Designing a minibinder for a bacterial response regulatory domain

Our target is a bacterial response regulatory domain-containing protein: MEKPIRILAVDDEESFTFFVKLNLESNTMHDFKILTANRGEEGLKMAKIYKPDLILLDVMMPDMSGAEVAEELLLDDRTKNIPIIFITALVKRDEVKNDSGTVGGREFMAKPVSKEELVKRIETTLHLNQG

Our starting binder, 94 residues long, is: RRRRRRRYRRRRRRFVRRIRREVERIREAFDRGNLDEEQVRAALRELAWRLMSLPGPQALYMAVLGAMIFEIISKSGSASEALARILELLDKEL

Co-folded model of the target and the binder:
């Protein structure tokens, strides 16, 4: 019996974190459990306490920049190995030019995000459904 | 651990100051009429892309900063607005 996959969504837009929770926890292929934080500092605390399997991190938040949050995650042994998908509002497809959909070896995903795209990027990042 | 954090933050601040100077040079060239709207946007997009493309964990902060700059450019209605918002961002990061 597989354990739940814990995902932390850090984004100041409550509608986006609600969208993530609703659409991932209803998934029938994977048992996703979604933690949400609407502030960067809160997200950092939750990452350290709950040690999620993956973090969805908005790059533009009013309390802490996504760059600061990412740096703090990297500098703490409890969180430095947790994969991060960075969420941006407007990175067009033709501006992400590598074959894997990464930039500089990092996963970026642009809003708006469909349910299908969200699940697919999580599956790829966590190496799920390798068949 | 505390020593590693201090080294990263010092390196980060030096790098942010260097990026800030690059943006200031673009702003000055725009103000003098040596660059037009599209040339400023292109220079700022190239800067953002260069930062996002930096590999390795040591460049993580810079890469996410690049994504933030790119988002500002995309959401700004003019070169003046983009420049002002990017400089404000960089000042906050110092």
């Amino acid at each position: 019996m597989e354990k739940p996959i814990r995902i932390l969504a850090v984004d100041d837009e409550e509608s986006f974190t609600f969208f993530v929770k609703l659409n991932l926890e209803s998934n029938t292929m994977h048992d996703f459990k979604i933690l949400t934080a609407n502030r960067g500092e809160e997200g950092l605390k939750m990452a350290k306490i709950y040690k999620p399997d993956l973090i969805l991190l908005d790059v533009m938040m009013p309390d802490m920049s996504g760059a600061e949050v990412a740096e703090e995650l990297l500098l703490d042994d409890r969180t430095k190995n947790i994969p991060i998908i960075f969420i941006t509002a407007l990175v067009k497809r033709d501006e992400v030019k590598n074959d894997s959909g990464t930039v500089g070896g990092r996963e970026f995903m642009a809003k708006p995000v469909s349910k299908e795209e969200l699940v697919k990027r999580i599956e790829t990042t966590l190496h799920l459904n390798q068949g | 651990r505390r020593r590693r954090r201090r080294r990263y933050r010092r390196r980060r601040r030096r790098f942010v100051r260097r990026i800030r100077r690059e943006v200031e040079r673009i702003r000055e060239a725009f103000d003098r009429g040596n660059l037009d709207e599209e040339q400023v946007r292109a220079a700022l997009r190239e800067l953002a892309w260069r930062l996002m493309s930096l590999p390795g964990p040591q460049a993580l902060y810079m890469a996410v900063l690049g994504a933030m700059i790119f988002e500002i450019i995309s959401k700004s209605g003019s070169a003046s607005e983009a420049l002002a918002r990017i400089l404000e961002l960089l000042d906050k990061e110092l």

The site centres on a hydrophobic patch of the target that includes Val59, Leu74, Phe86, Val103 and Phe108. The target's Glu68, Glu71, Glu72 and Leu75 line one side, with Glu95 and Arg106 elsewhere around the edge. The binder lays its third helix across the patch, flanked by its first and second. Every structure and binding effect here is a prediction, made by evaluating computer-built interfaces, not a measurement.

Each variant is made from the best design so far, which we call the working design, and compared with it. Residues belong to the binder unless I assign them to the target.

We begin with R4P, R12G and L60F, which bring a large predicted loss. The first helix gives up salt bridges from Arg4 to target Asp77 and from Arg12 to target Glu71, while Phe60 keeps the leucine's contacts. Proline and glycine both tend to destabilize helices, which may add to the cost.

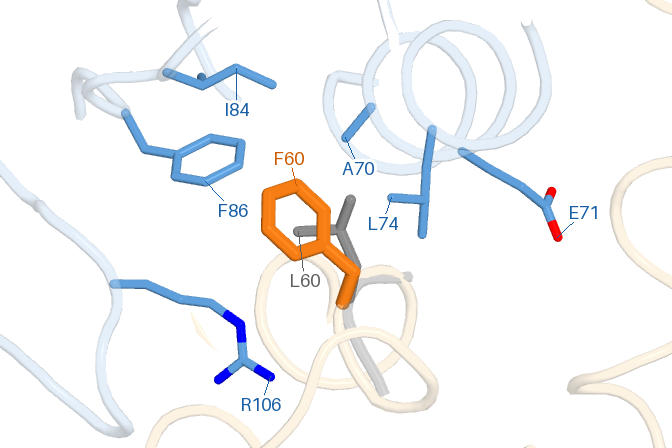
L60F is shown near target Ala70, Leu74, Phe86 and Arg106, with the old side chain gray, the new one orange and target residues blue. These views use one predicted model apiece and draw its polar contacts as dashes; the text counts only contacts that most of the models share.

With R45K and S74F, the predicted effect is neutral. Position 45, in the second helix, loses its salt bridge to target Glu95, while Phe74, in the third, rests against target Leu90. The changes may cancel, or neither may matter much. We keep the starting design.

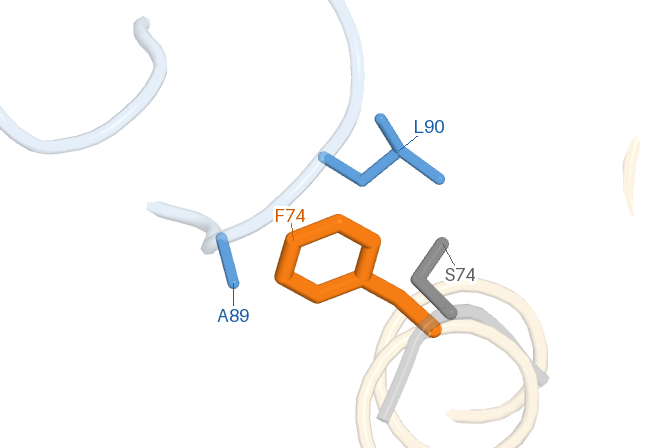
S74F is shown beside target Ala89 and Leu90.

Next come V64W and L65M in the third helix, and the predicted effect is strongly negative. Trp64 keeps the valine's contacts with target Val59, Gly66, Ala67 and Phe86, and Met65 makes no lasting contact. However, the loop residues Leu54 and Gly56 lose their backbone hydrogen bonds to target Arg106. The bulky ring may shift the binder enough to break them.

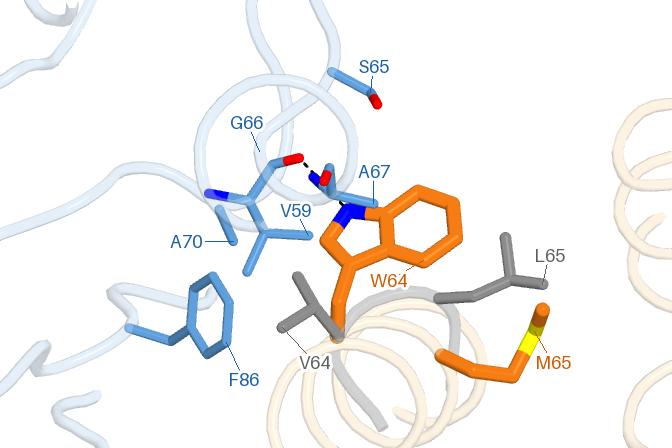
V64W and L65M are shown with target Val59, Gly66, Ala67 and Phe86.

Combining R45E with F70K leaves the prediction essentially unchanged. Glu45 puts a like charge near target Glu95, but Lys70 takes over the salt bridge, giving up the phenylalanine's packing on target Val91 and Glu95. One charge pair may substitute for another. Neither change is kept.

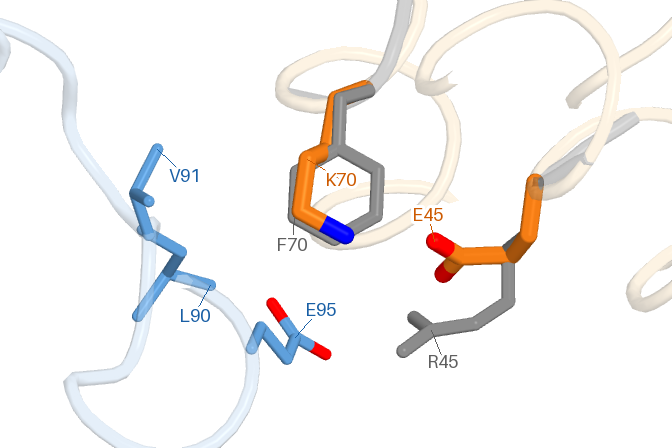
F70K and R45E appear with target Leu90, Val91 and Glu95.

A59P with E93L gives a predicted loss. Loop position 59 only grazes target Arg106, before and after. In the fourth helix, Leu93 removes a like charge near target Glu68 but sacrifices a hydrogen bond to target Ser65, and Arg45 also loses its salt bridge. Those polar contacts may outweigh the relief from repulsion.

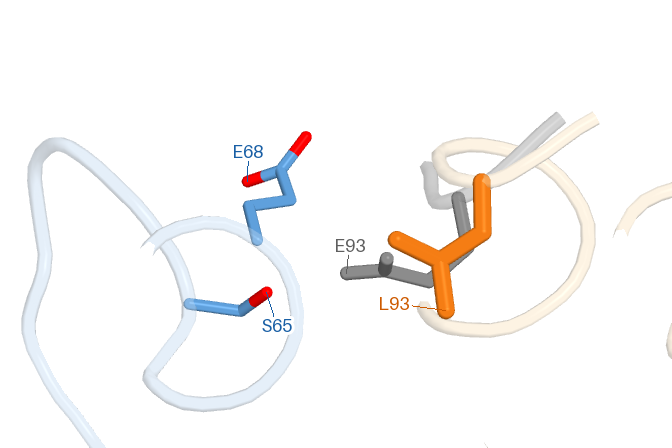
E93L is shown beside target Ser65 and Glu68.

For R9K, L54R and A67Q, the predicted effect is negative. Lys9 preserves the salt bridge to target Glu72, and Gln67 adds a hydrogen bond to target Thr88. But both loop hydrogen bonds to target Arg106 disappear, and Met52 leaves target Phe108. The new bond apparently cannot make up for that.

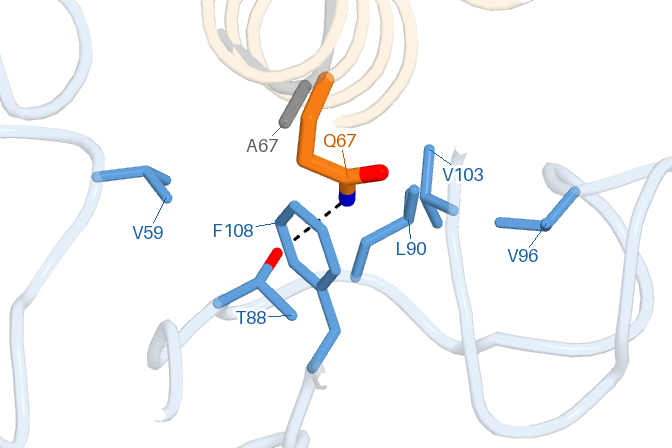
A67Q is shown among target Val59, Thr88, Val103 and Phe108.

Now take R9Y and W49N, which yield a predicted gain. In the first helix, Tyr9 replaces a salt bridge to target Glu72 with a hydrogen bond and also lies against target Leu75, while Tyr8 gains a hydrogen bond to target Glu71. Tyrosine plausibly suits this mixed polar and hydrophobic edge. In the second helix, Asn49 gives up the tryptophan's packing on target Glu95, Val96 and Val103. We cannot divide the credit, and both changes enter the working design.

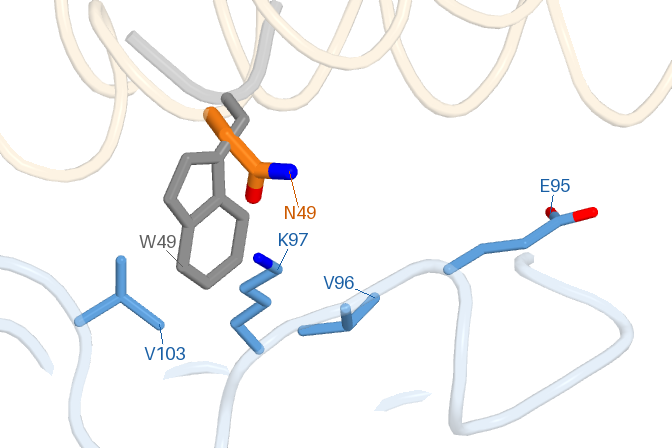
W49N appears with target Glu95, Val96, Lys97 and Val103.

M52S and G56Q produce a large predicted loss. Met52, late in the second helix, reaches target Val103 and Phe108, whereas serine only brushes target Gly104. The following loop loses both hydrogen bonds to target Arg106, and Pro57 leaves target Leu74. Either the lost hydrophobic reach or the loss of glycine's backbone freedom could be responsible.

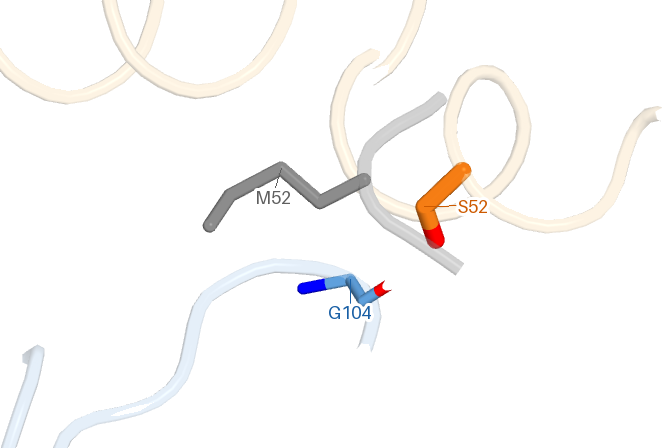
M52S is shown near target Gly104, with the old binder overlaid on the new pose.

The predicted effect of S53F with Y61D is strongly negative. Previously, Ser53 skims target Val103 and Gly104, and Tyr61, in the third helix, packs against target Ala67 and Glu71. The variant cannot be placed reliably, so we have no new contacts to read. Aspartate beside an acidic surface is one suspect, and crowding by phenylalanine is another.

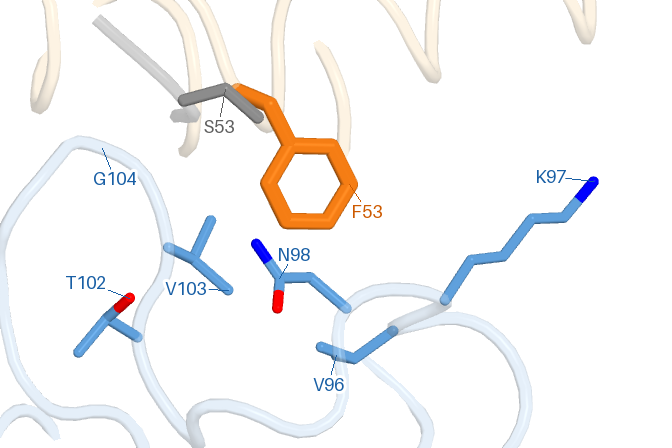
S53F is shown with target Val96, Lys97, Val103 and Gly104.

Together, R12Y, N49R and Y61W give a large predicted loss. They remove the Arg12 salt bridge to target Glu71, add charge at position 49, which has no stable contact, and enlarge the ring facing target Ala67 and Glu71. No dependable binding arrangement emerges, so the cause stays open.

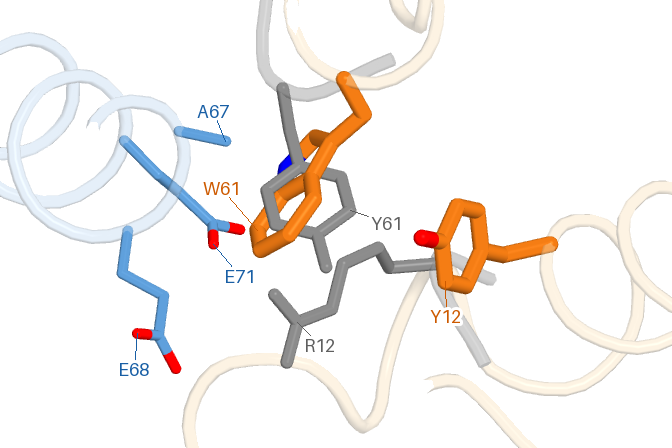
Y61W and R12Y appear with target Ala67, Glu68 and Glu71.

With V64Y and F70Y, the predicted effect is strongly negative. Val64 sits against target Val59, Ala67 and Phe86, and Phe70 against target Glu95, but where the tyrosines would lie is uncertain. Taken with the earlier tryptophan, this suggests that position 64 has little room for a ring, though neither change is tested alone.

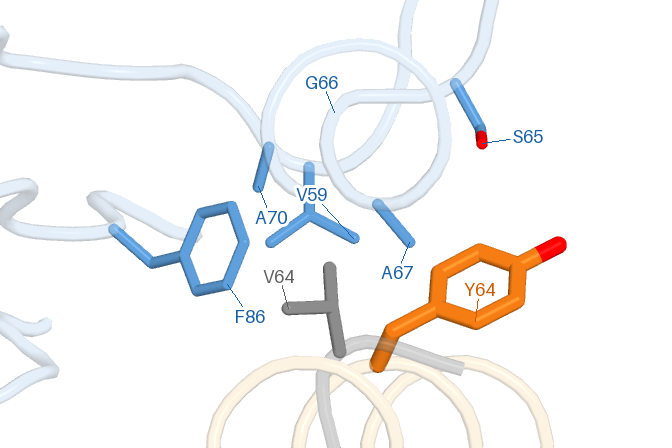
V64Y is shown among target Val59, Gly66, Ala67 and Phe86.

R12F and L60A lead to a large predicted loss. Phenylalanine cannot form the arginine's salt bridge to target Glu71, and alanine is probably too short to fill the leucine's place against target Ala70, Leu74 and Phe86. This is chemical inference, since the modelled complex is unreliable.

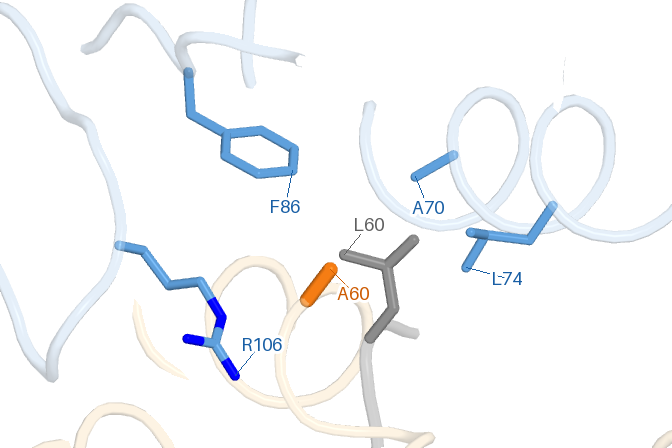
L60A is shown with target Ala70, Leu74, Phe86 and Arg106.

For Y8V, R45V and G77D, the predicted effect is positive. Val8 still packs against target Glu71 and Leu75, without the tyrosine's hydrogen bond. Val45 settles against target Glu95, which Arg45 by now hardly reaches, and loop position 77 makes no lasting contact either way. Tyr61 also regains contact with target Glu68. These contacts do not single out a cause. All three changes join the working design.

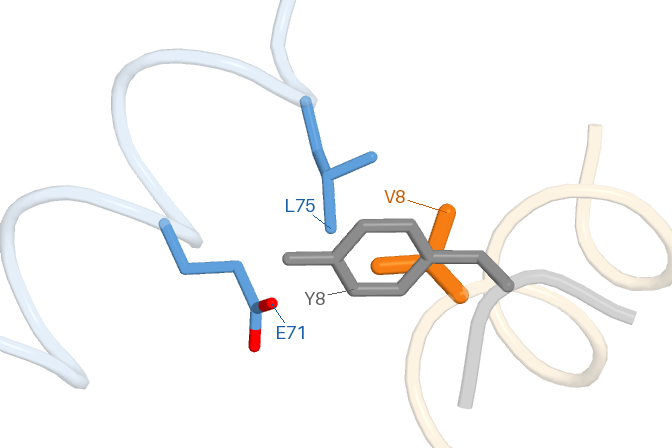
Y8V is shown beside target Glu71 and Leu75.

Pairing N49Y with A67F brings a predicted loss. In the working design, Asn49 now hydrogen bonds to the backbone of target Glu95 and Lys97, and tyrosine loses those bonds. Ala67 meets target Phe108, while Phe67 also reaches target Val59, Thr88 and Val103. Yet Met52 loses target Phe108, suggesting that the ring and the methionine compete for space.

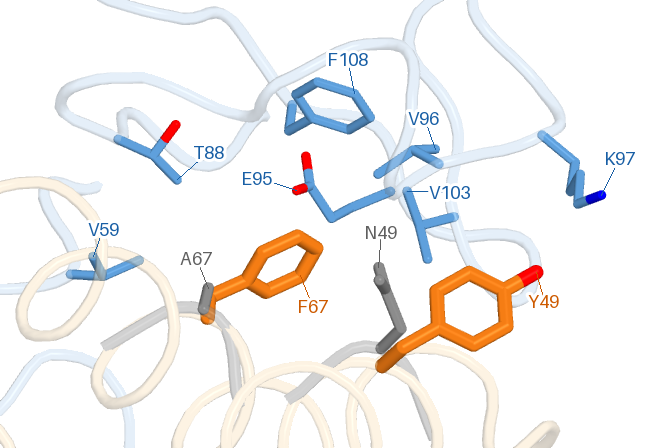
A67F and N49Y appear with target Val59, Thr88, Glu95, Lys97, Val103 and Phe108.

When A67F comes with M52A instead, the predicted effect is neutral. Phe67 makes the same broad contacts, while Ala52 withdraws from target Phe108 and only skims target Val103. The ring may be covering the surface that methionine vacates. The working design stays as it is.

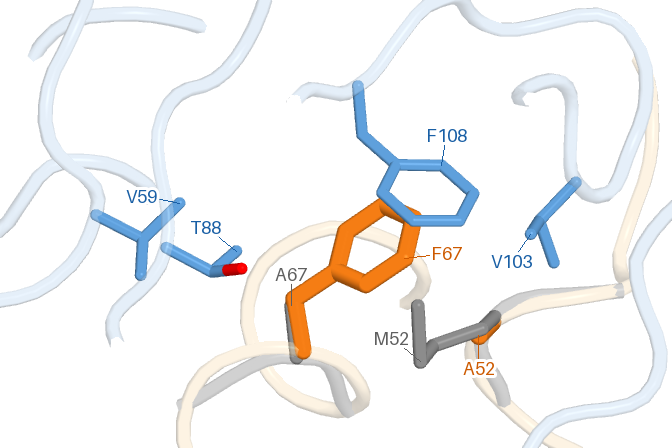
A67F and M52A are shown with target Val59, Thr88, Val103 and Phe108.

A63K and A67T, both in the third helix, give a large predicted loss. Position 63 switches from target Arg106 to target Val103, while Thr67 stays on target Phe108. Met52 loses both its hydrophobic partners, and Leu54 loses its bond to target Arg106. The long, charged lysine may be intruding on the methionine's space.

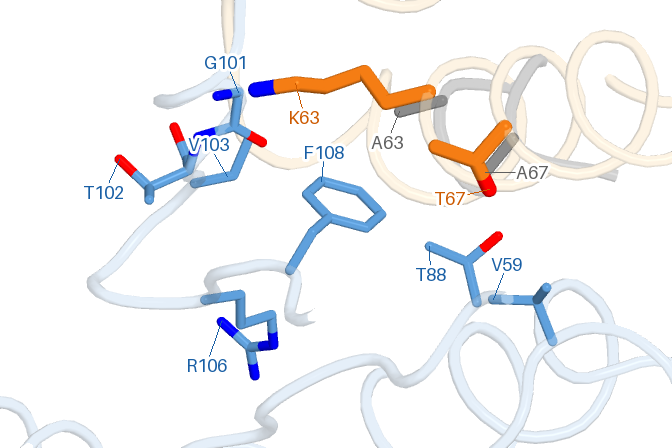
A67T and A63K appear with target Val103, Arg106 and Phe108.

R4Y with F70L gives a predicted gain. Tyr4 packs against target Leu75, which the arginine only brushes. Leu70 keeps target Val96 but drops the phenylalanine's contacts with target Val91 and Glu95. Nearby, Ser74 now meets target Leu90 and hydrogen bonds to the backbone of target Val91, and Arg5 bonds to the backbone of target Leu75. Both edges may be fitting more closely, and we carry both changes forward.

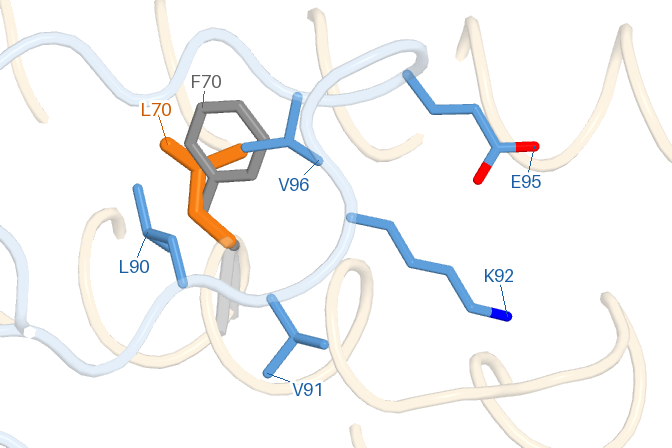
F70L is shown among target Leu90, Val91, Glu95 and Val96.

For A59W, Y61H and E71W, the predicted effect is strongly negative. Trp59, like alanine, scarcely reaches target Arg106. His61 keeps target Ala67 but loses target Glu68 and Glu71. Trp71 still packs against target Met60 and Ala89 and removes a like charge near target Asp58, but forfeits the hydrogen bond to the backbone of target Ala89. Val8 also loses its contacts, so the damage may be spread across the interface. These changes are dropped.

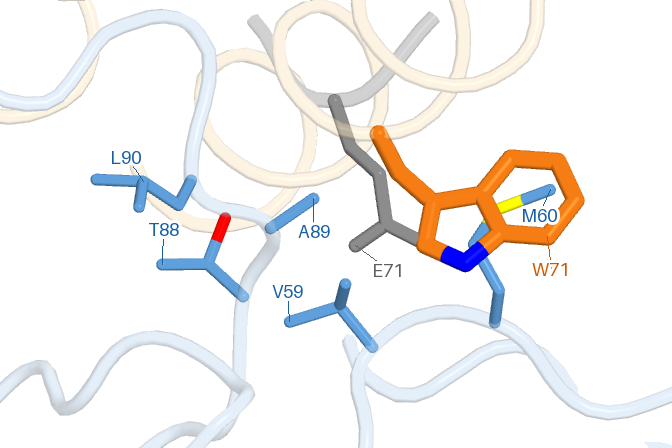
E71W is shown with target Met60, Thr88, Ala89 and Leu90.

The best design overall therefore carries R4Y, Y8V, R9Y, R45V, W49N, F70L and G77D, a large predicted gain over the start, with a confidently modelled interface. Its sequence is: RRRYRRRVYRRRRRFVRRIRREVERIREAFDRGNLDEEQVRAALVELANRLMSLPGPQALYMAVLGAMILEIISKSDSASEALARILELLDKEL

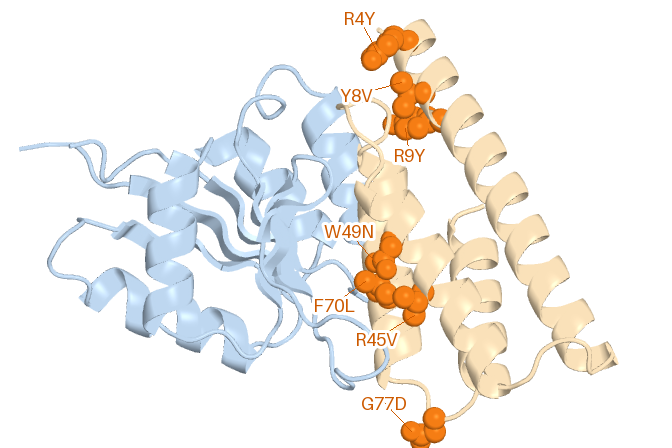
The final complex is shown with the target pale blue, the binder pale orange and side chains that differ from the start as orange spheres.

So what does this target want? Because the changes come in groups, the lessons for single positions are inferences. At the centre, the predictions favor moderately sized hydrophobic side chains: Leu60 and Val64 around target Phe86, and Met52 on target Val103 and Phe108, with small alanines at 63 and 67. A ring at 67 is tolerated when 52 shrinks. They also favor a loop whose backbone at Leu54 and Gly56 can bond to target Arg106.

Along the acidic edge, the predictions favor Arg12 and Tyr61 against target Glu71, with Tyr4, Val8 and Tyr9 gathered around target Leu75. Elsewhere they favor modest, uncharged residues at 45, 49 and 70, and hydrogen bonds from the binder's Glu71, Ser74 and Glu93. They argue against rings at 64, a long charged residue at 63, a shortened side chain at 60, replacing Tyr61, helix breakers in the first helix, and changes that pull the loop away from target Arg106.